The target was a HEPN domain-containing protein from Actinomycetes, possibly a single domain of it.

Target sequence: MAGTRECNSVVTAGRLSKAVEFFDAAEHLEDEMPNAAGDLFVDAGIAASDVICCVRLGVHSSGGTHSEAITLLRTADSGSEKYLSTLLGLKDKAAYTHQDLSTAECKKMNRAASHLVETAKRVTASASHKPDTEKQRQPDR

Starting minibinder sequence: SSEKFERVARAIIDVLLRRAGLDGYPPDARAALRSVLSRILRSELGGSPDPQWAERMLERFLEEFEERMRRLLQ

This is the structural model for those sequences.
Amino acid sequence: MAGTRECNSVVTAGRLSKAVEFFDAAEHLEDEMPNAAGDLFVDAGIAASDVICCVRLGVHSSGGTHSEAITLLRTADSGSEKYLSTLLGLKDKAAYTHQDLSTAECKKMNRAASHLVETAKRVTASASHKPDTEKQRQPDR
Amino acid sequence: SSEKFERVARAIIDVLLRRAGLDGYPPDARAALRSVLSRILRSELGGSPDPQWAERMLERFLEEFEERMRRLLQ
């Protein structure tokens, strides 16, 4: 489909590793370099969104608009899309106004990215630990 | 771990180069980067890595940053 790309477990694991890496880097920069931290929070959130979509839908957003990426994430995990919307909205506002991110905006980006990264970890862990035993389950009294 | 430090350090250098293309290069960027990387190194490798090794590791990444920044500004 236009605006999406198929993914597999290798792509998903690599994207999760990047999401964690970007988030960790952003937190180290947040107090001293908020614009750079904001960029990394957005990168972390996008990578985390890709993980959630890959695990739940088998595809992730690619080459589409912000609105298309947000809609795909809502399909994959209703409620998570507001955090991606927050990240993309604050990045667009900073770019449009040519203004530095405020401390409050950067903290808001931190929390939004944190939620997405934690959600990505949770859905990946659940998919990996789902027992393939439903058919192999023995009768129990 | 040293591997995790290197990945995080490279992510930071990459974003700083990207921001320099957008915002211009602040005159204290090397010192700020050194401060951030030093803090990460202590956090990722425990409280007291060998001081000489730590210094060489920091200088390696700072030299890479400055070389890439110089190429960007040409």
């Amino acid at each position: 489909m236009a605006g999406t790309r198929e993914c597999n477990s290798v792509v998903t694991a690599g994207r999760l590793s990047k999401a964690v890496e970007f988030f960790d880097a952003a937190e180290h920069l947040e107090d001293e370099m908020p614009n750079a931290a904001g960029d990394l929070f957005v990168d972390a959130g996008i990578a985390a969104s890709d993980v959630i979509c890959c695990v739940r839908l088998g595809v992730h957003s690619s080459g589409g608009t912000h609105s298309e990426a947000i809609t795909l994430l809502r399909t994959a995990d209703s409620g998570s899309e507001k955090y991606l919307s927050t990240l993309l909205g604050l990045k667009d506002k900073a770019a449009y106004t040519h203004q530095d991110l405020s401390t409050a905006e950067c903290k808001k980006m931190n929390r939004a990215a944190s939620h997405l990264v934690e959600t990505a970890k949770r859905v990946t862990a659940s998919a990996s630990h789902k027992p393939d035993t439903e058919k192999q389950r023995q009768p129990d009294r | 771990s040293s591997e995790k430090f290197e990945r995080v350090a490279r992510a930071i250098i990459d974003v700083l180069l990207r921001r320099a293309g957008l915002d211009g290069y602040p005159p204290d960027a090397r010192a700020a980067l050194r401060s951030v990387l030093s803090r990460i190194l202590r956090s990722e490798l425990g409280g007291s890595p060998d001081p000489q090794w730590a210094e060489r590791m920091l200088e390696r990444f700072l030299e890479e940053f400055e070389e890439r920044m110089r190429r960007l500004l040409q």

All structures and effects described here are unverified predictions from a structural model, and none was measured.

The first step, p.Ile12Thr with p.Val15Tyr in binder helix 1, is worth a look because it was predicted to impair binding severely. In the parent (the best design so far), Ile12 rested against target Ala25 and Leu29, and Val15 against target Ala36, Asp39 and Leu40. The variant could not be placed reliably. A smaller, polar threonine and a bulky tyrosine may have suited this largely nonpolar patch poorly.

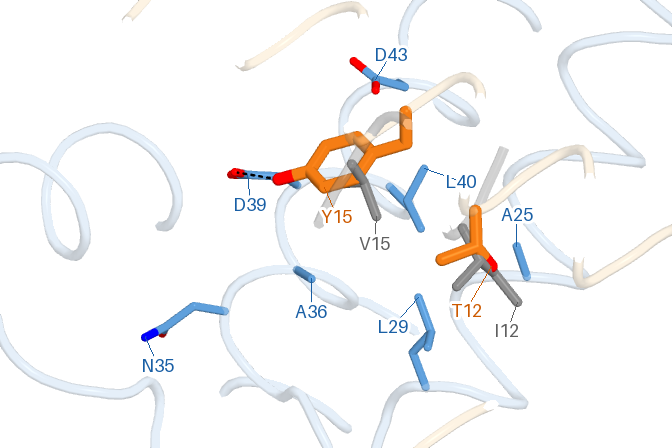
The p.Ile12Thr and p.Val15Tyr swaps near target Ala25, Leu29, Ala36, Asp39 and Leu40, with old side chains gray, new ones orange and target residues blue. Each close-up shows one of several predicted models, with close polar atoms joined by dashes; some don't hold up in repeat predictions, and the text doesn't count them.

In the p.Ile12Met, p.Arg19Gln variant, predicted recognition of the target was poorer than in the parent. Met12 kept the isoleucine's contacts and also reached target His28. Gln19 stayed against target Asn35 and Ala36 and hydrogen-bonded to the Asn35 backbone, but the salt bridge to target Asp39 became a neutral hydrogen bond. Losing that charge pair may have outweighed the additions.

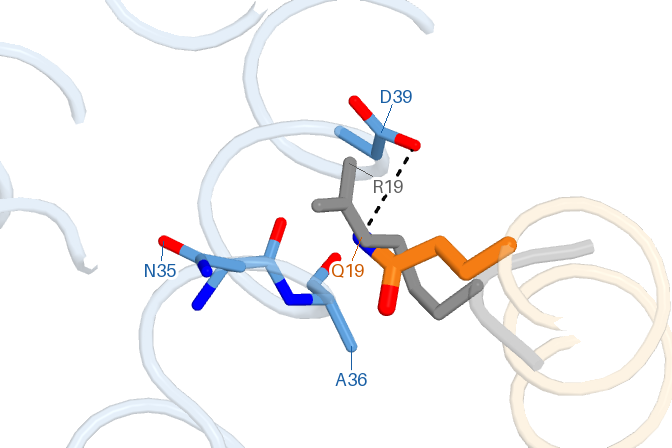
The p.Arg19Gln swap beside target Asn35, Ala36 and Asp39.

For p.Asp23Tyr with p.Ala32Gln, the computed result was tighter binding. In helix 2, Gln32 settled against target Met33, which alanine had only grazed. Position 23 stayed peripheral, brushing target Ala95 instead of Asn35. Binder Arg19 lay closer against target Asp39, while Arg18 lost its bridge to that residue and Val15 left target Ala36. Better coverage of Met33, or removal of a negative charge near an acidic surface, may have helped. Both swaps were carried forward.

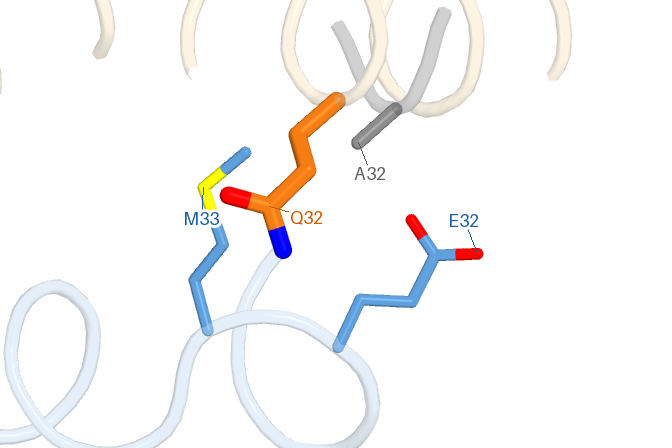
The p.Ala32Gln swap beside target Glu32 and Met33.

The pairing of p.Arg7Glu and p.Arg19Gly deserves a look because it greatly impaired predicted binding. The parent's Arg7 lay against target Glu21, and Arg19 covered target Asn35 and Ala36 while bridging to Asp39. No dependable pose emerged for the variant. Glutamate would probably repel Glu21, and glycine removes the side chain altogether and tends to destabilize helices.

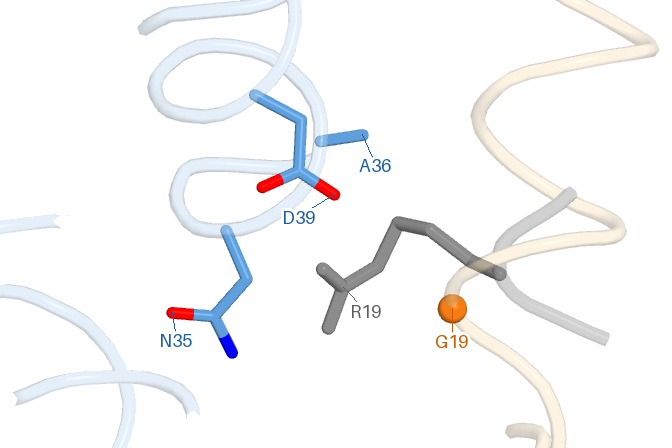
The p.Arg19Gly swap with target Asn35, Ala36 and Asp39.

With p.Arg19Lys and p.Leu33Ile, modelled recognition was far poorer than the parent's. Ile33 made fuller contact with target Met33 than leucine had, but the binder shifted and its Val8 left target Ala25. Lys19 still touched target Asp39, without the salt bridge or the contacts with Asn35 and Ala36. Either swap could have caused the shift.

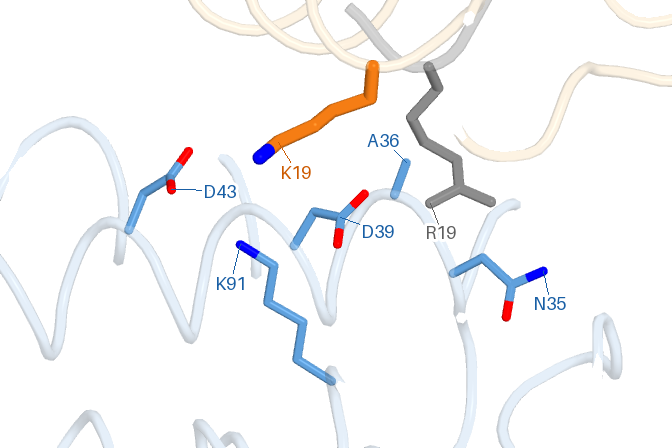
The p.Arg19Lys swap among target Asn35, Ala36, Asp39, Asp43 and Lys91.

The computation for p.Val8Leu, p.Ser35Arg and p.Trp53Tyr gave tighter binding. Leu8 kept valine's contact with target Ala25 and extended to Asp24. Arg35 formed a salt bridge with target Glu32, which serine had scarcely reached, while binder Arg39 gave up its own bridge there. Binder Gln32 gained contact with target Glu32, and Val36 with target Met33. Position 53, in helix 3, had no lasting target contact before or after. The closer fit along helices 1 and 2 plausibly explained the gain, and all three swaps entered the parent.

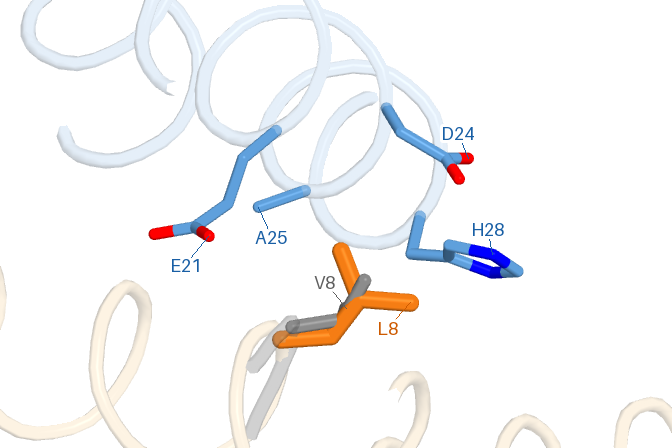
The p.Val8Leu swap near target Glu21, Asp24, Ala25 and His28.

The set p.Leu16Lys, p.Arg18Glu and p.Tyr23Ser merits attention because it was expected to impair binding sharply. In the parent, Leu16 lay against target Met33, Arg18 bridged to target Asp43, and Tyr23 skimmed target Ala95 and His98. The variant had no trustworthy placement. A charge beside methionine and an acid facing aspartate were both plausible liabilities.

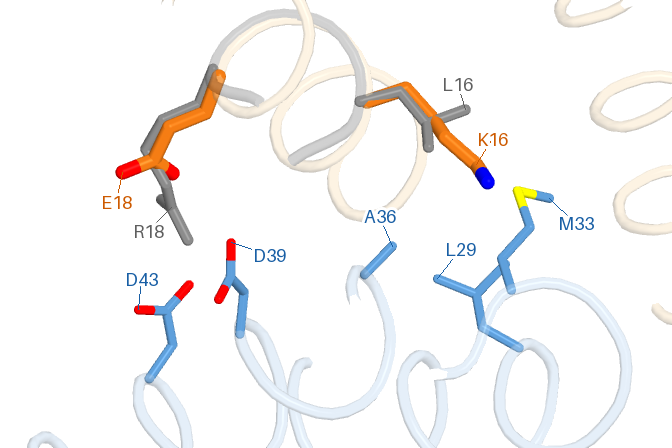
The p.Leu16Lys and p.Arg18Glu swaps, laid onto the parent's pose, near target Met33, Asp39 and Asp43.

In the variant with p.Arg7Tyr, p.Val15Phe and p.Arg35His, predicted recognition fell far below the parent's. Tyr7 touched target Glu21 and His35 hydrogen-bonded to target Glu32, but neither kept the arginine's salt bridge. Phe15 contacted target Leu40 and Asp43 instead of Asp39 and Leu40. Binder Arg18 lost its bridge to Asp43, perhaps crowded by the ring, and Leu8 lost contact with target Asp24.

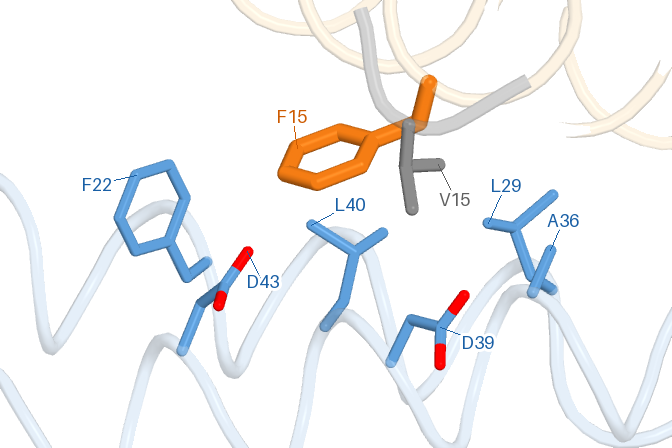
The p.Val15Phe swap near target Ala36, Asp39, Leu40 and Asp43.

Computed binding for p.Arg19Gln with p.Ala29Val was weaker. Gln19 again hydrogen-bonded to target Asp39 and the Asn35 backbone in place of the salt bridge. Binder Arg18 picked up a bridge to Asp39, but Val36 withdrew from target Glu32 and Met33. Neither residue at binder position 29 steadily touched the target, making the loss of Arg19 the likelier cause, though an indirect effect of valine remained possible.

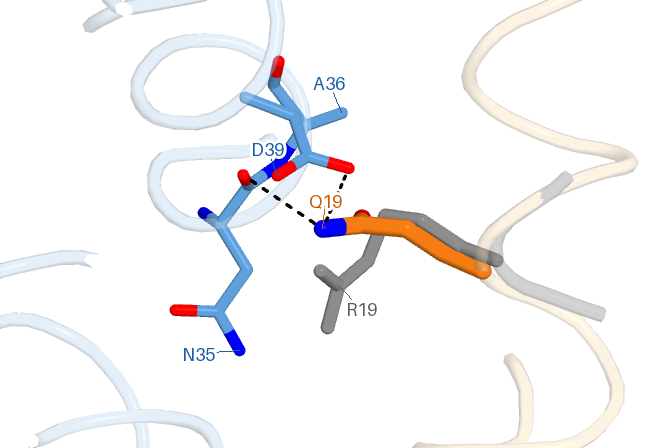
The p.Arg19Gln swap facing target Asn35, Ala36 and Asp39.

The combination of p.Arg18Tyr, p.Arg19Lys and p.Arg39Gln is worth examining because it heavily impaired modelled binding. This time Lys19 preserved the arginine's contacts, including the bridge to target Asp39. However, Tyr18 lost the bridge to target Asp43 and only grazed Asp39, and Gln39 lost the hydrogen bond to the backbone of target His28. Keeping a charge pair at position 19 was apparently not enough when these others went.

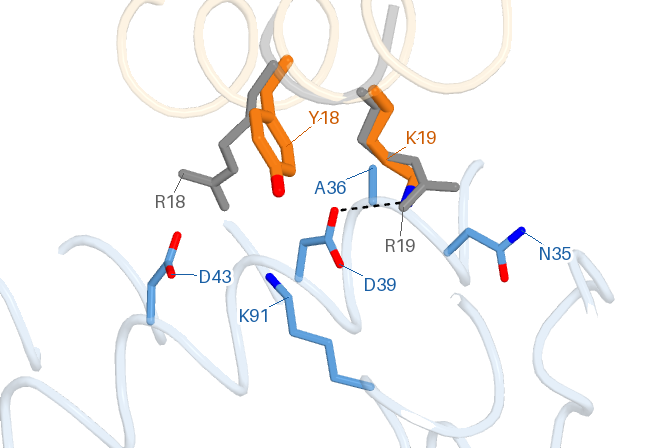
The p.Arg18Tyr and p.Arg19Lys swaps near target Asn35, Ala36, Asp39 and Asp43.

For the p.Leu8Ile, p.Arg19Gln variant, expected recognition was poorer than for the parent. Ile8, branched nearer the backbone, kept target Ala25 but no longer reached Asp24. Gln19 once more offered target Asp39 only a hydrogen bond. Binder Arg18 and Arg39 gained bridges to target Asp39 and Glu32 respectively, which seemingly did not compensate, and binder Gln32 and Val36 both pulled away from target Glu32.

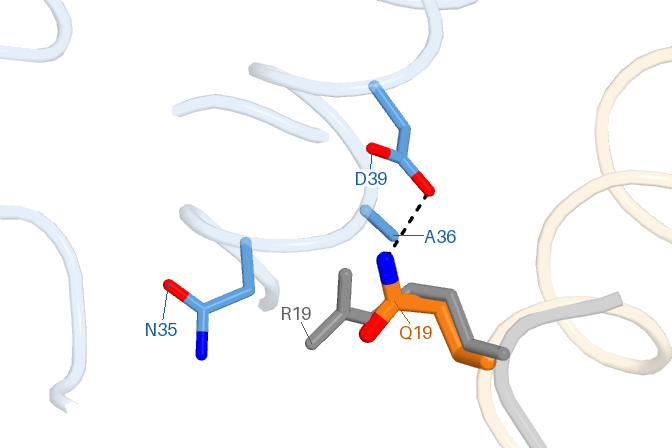
The p.Arg19Gln swap alongside target Asn35, Ala36 and Asp39.

The calculation for p.Arg7Glu, p.Arg19Asn and p.Gln32His gave much weaker binding. Glu7 put a negative charge next to target Glu21, where there had been a salt bridge. Asn19 stayed against target Asn35 and Ala36 but only hydrogen-bonded to Asp39. His32 kept target Met33 and bonded to target Glu32, though no longer to its backbone. Repulsion and lost charge pairs probably acted together.

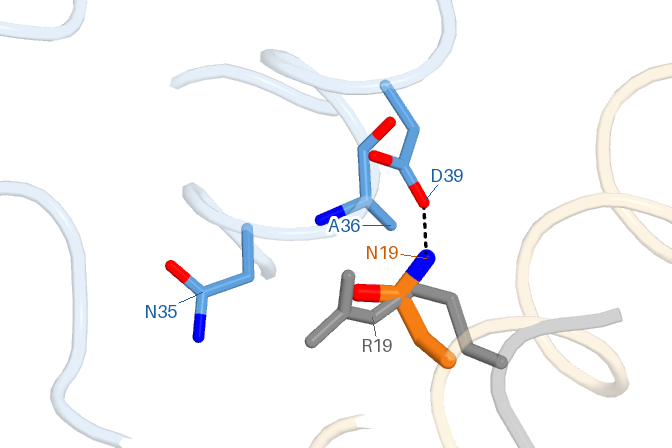
The p.Arg19Asn swap with target Asn35, Ala36 and Asp39.

The trio p.Arg7Gln, p.Arg19Ser and p.Tyr23Arg is worth a look because it was predicted to impair binding. Gln7 and Ser19 gave up their salt bridges and hardly reached target Glu21 and Asp39 respectively. Arg23 moved in against target Asn35 and bridged to Asp39. It took over part of Arg19's role, which may have limited the damage without restoring the parent's fit.

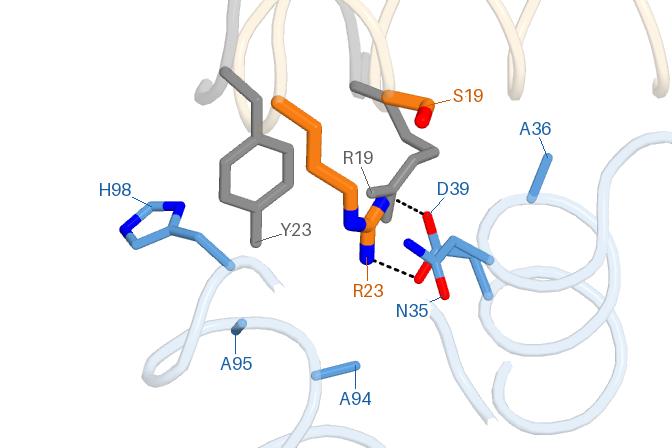
The p.Arg19Ser and p.Tyr23Arg swaps near target Asn35, Asp39, Ala95 and His98.

With p.Arg7His, p.Leu16Arg and p.Tyr23Asp, computed recognition was much poorer than the parent's. His7 touched target Glu21 without a salt bridge, and Arg16 only skimmed target Met33, where leucine had sat firmly. Asp23 hydrogen-bonded to target Asn35 but came close to the like-charged target Asp100. The binder shifted, and its Gln32 lost contact with Met33 too. Uncovering that nonpolar residue was probably costly.

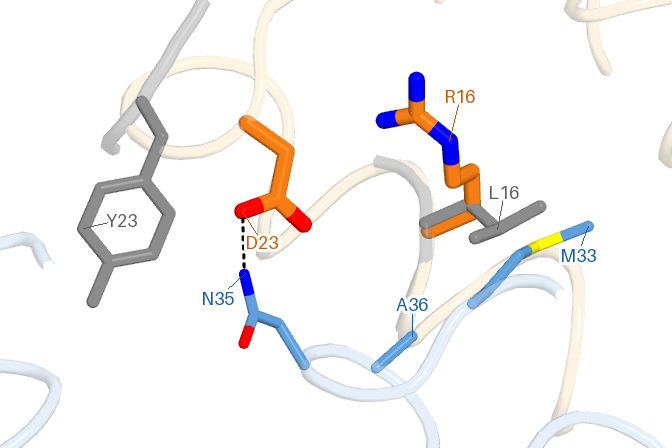
The p.Leu16Arg and p.Tyr23Asp swaps near target Met33, Asn35 and Ala36, with the old binder laid onto the new pose.

For p.Lys4Glu, p.Arg18Asn and p.Val36Leu, the prediction was far weaker binding. Glu4 turned a salt bridge with target Asp24 into a meeting of like charges, and Asn18 lost target Asp43. Leu36 kept target Leu29 but traded Glu32 and Met33 for His28. Binder Arg7 also lost its bridge to target Glu21. The electrostatic losses could explain the outcome, so leucine's own effect remained unclear.

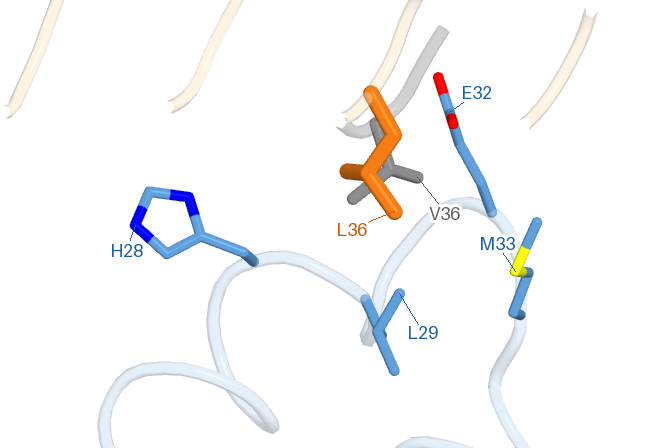
The p.Val36Leu swap among target His28, Leu29, Glu32 and Met33.

The group p.Ile12Thr, p.Leu16Pro and p.Val36Ala bears examining because it severely impaired expected binding. The parent's three side chains together covered target Ala25, Leu29 and Met33, with Val36 also touching target Glu32. The variant's position on the target was unresolved. Smaller side chains would thin this nonpolar core, and proline would probably disrupt helix 1.

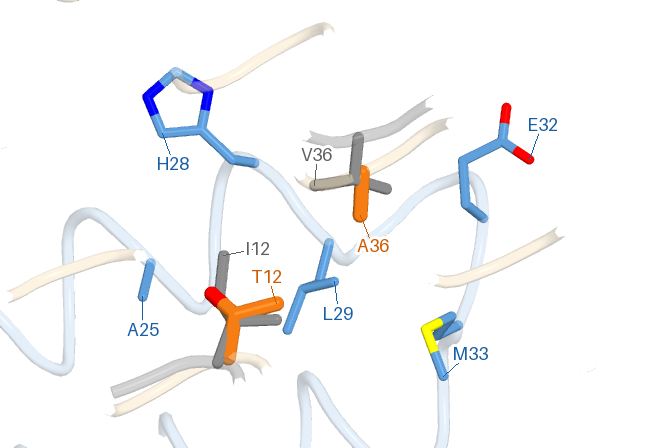
The p.Ile12Thr and p.Val36Ala swaps near target Ala25, Leu29, Glu32 and Met33.

In the p.Ala11Glu, p.Leu16Phe variant, modelled recognition was far below that of the parent. Glu11 kept alanine's contact with target Phe22 and bridged to target Lys18, but also approached the like-charged target Glu21. Phe16 stayed against target Met33, while binder Gln32 and Val36 came away from target Glu32. Repulsion, or a ring bulky enough to nudge helix 2, may have outweighed the new bridge.

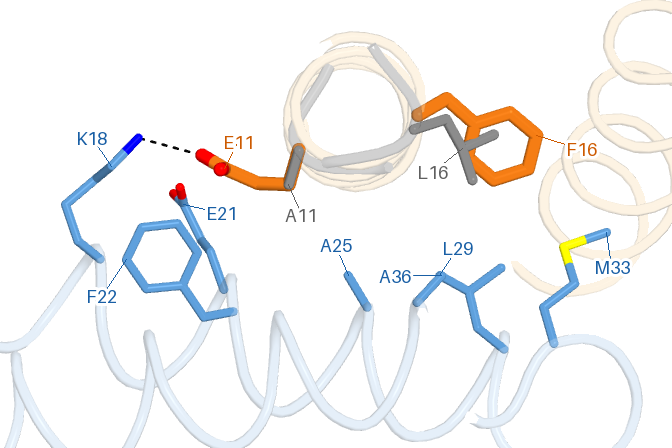
The p.Ala11Glu and p.Leu16Phe swaps near target Lys18, Glu21, Phe22 and Met33.

Computed for p.Arg7Leu with p.Gln32Phe was much weaker binding. Leu7 still touched target Glu21, and Phe32 still touched target Glu32 and Met33, but the salt bridge to Glu21 and the hydrogen bond to the Glu32 backbone were gone. Binder Val36 also left target Glu32. Nonpolar contact seemed a poor substitute for polar pairing at these acidic sites.

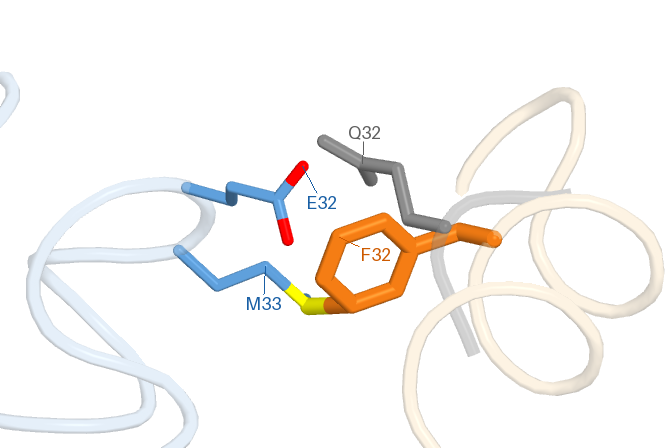
The p.Gln32Phe swap beside target Glu32 and Met33.

The best design overall came from the sixth step and carried p.Val8Leu, p.Asp23Tyr, p.Ala32Gln, p.Ser35Arg and p.Trp53Tyr. It was predicted to bind far better than the starting design, with a confidently modelled interface.

Final sequence: SSEKFERLARAIIDVLLRRAGLYGYPPDARAQLRRVLSRILRSELGGSPDPQYAERMLERFLEEFEERMRRLLQ

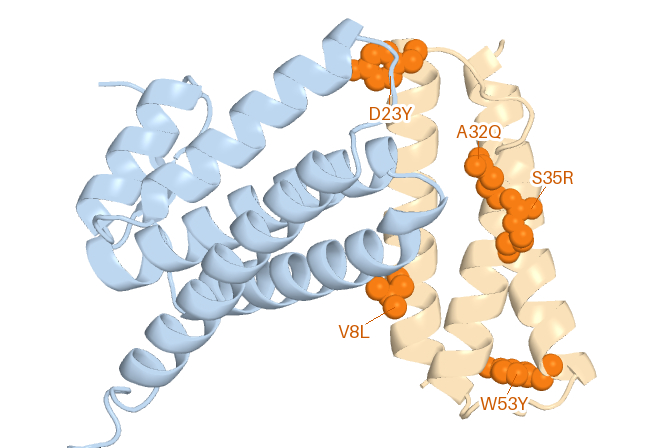
The final complex, with the target pale blue, the binder pale orange and side chains that differ from the start as orange spheres.

Since every step combined swaps, no single residue's contribution was isolated. Overall, the predictions favored a nonpolar core of modest-sized side chains on binder helices 1 and 2. Leu8 and Ile12 covered target Ala25, Ile12 and Val36 met target Leu29, and Leu16 and Val36 met target Met33. Ala11, Val15 and Ile40 lay against target Phe22, Leu40 and His28 respectively.

Around that core, the predictions favored long, positively charged side chains facing the target's acids: binder Lys4 with Asp24, Arg7 with Glu21, Arg18 with Asp43, Arg19 with Asp39, and Arg35 with Glu32. Binder Gln32 and Arg39 added hydrogen bonds to the backbone of target Glu32 and His28. Every variant that replaced Arg7 or Arg19 fared worse, even with lysine at position 19.

The predictions disfavored variants with acids at binder positions 4, 7, 11, 18 or 23, aromatic rings at 15 or 16, charge or proline at 16, or smaller side chains at 12 or 36. What they favored for this target was a snug aliphatic center with its surrounding salt bridges intact.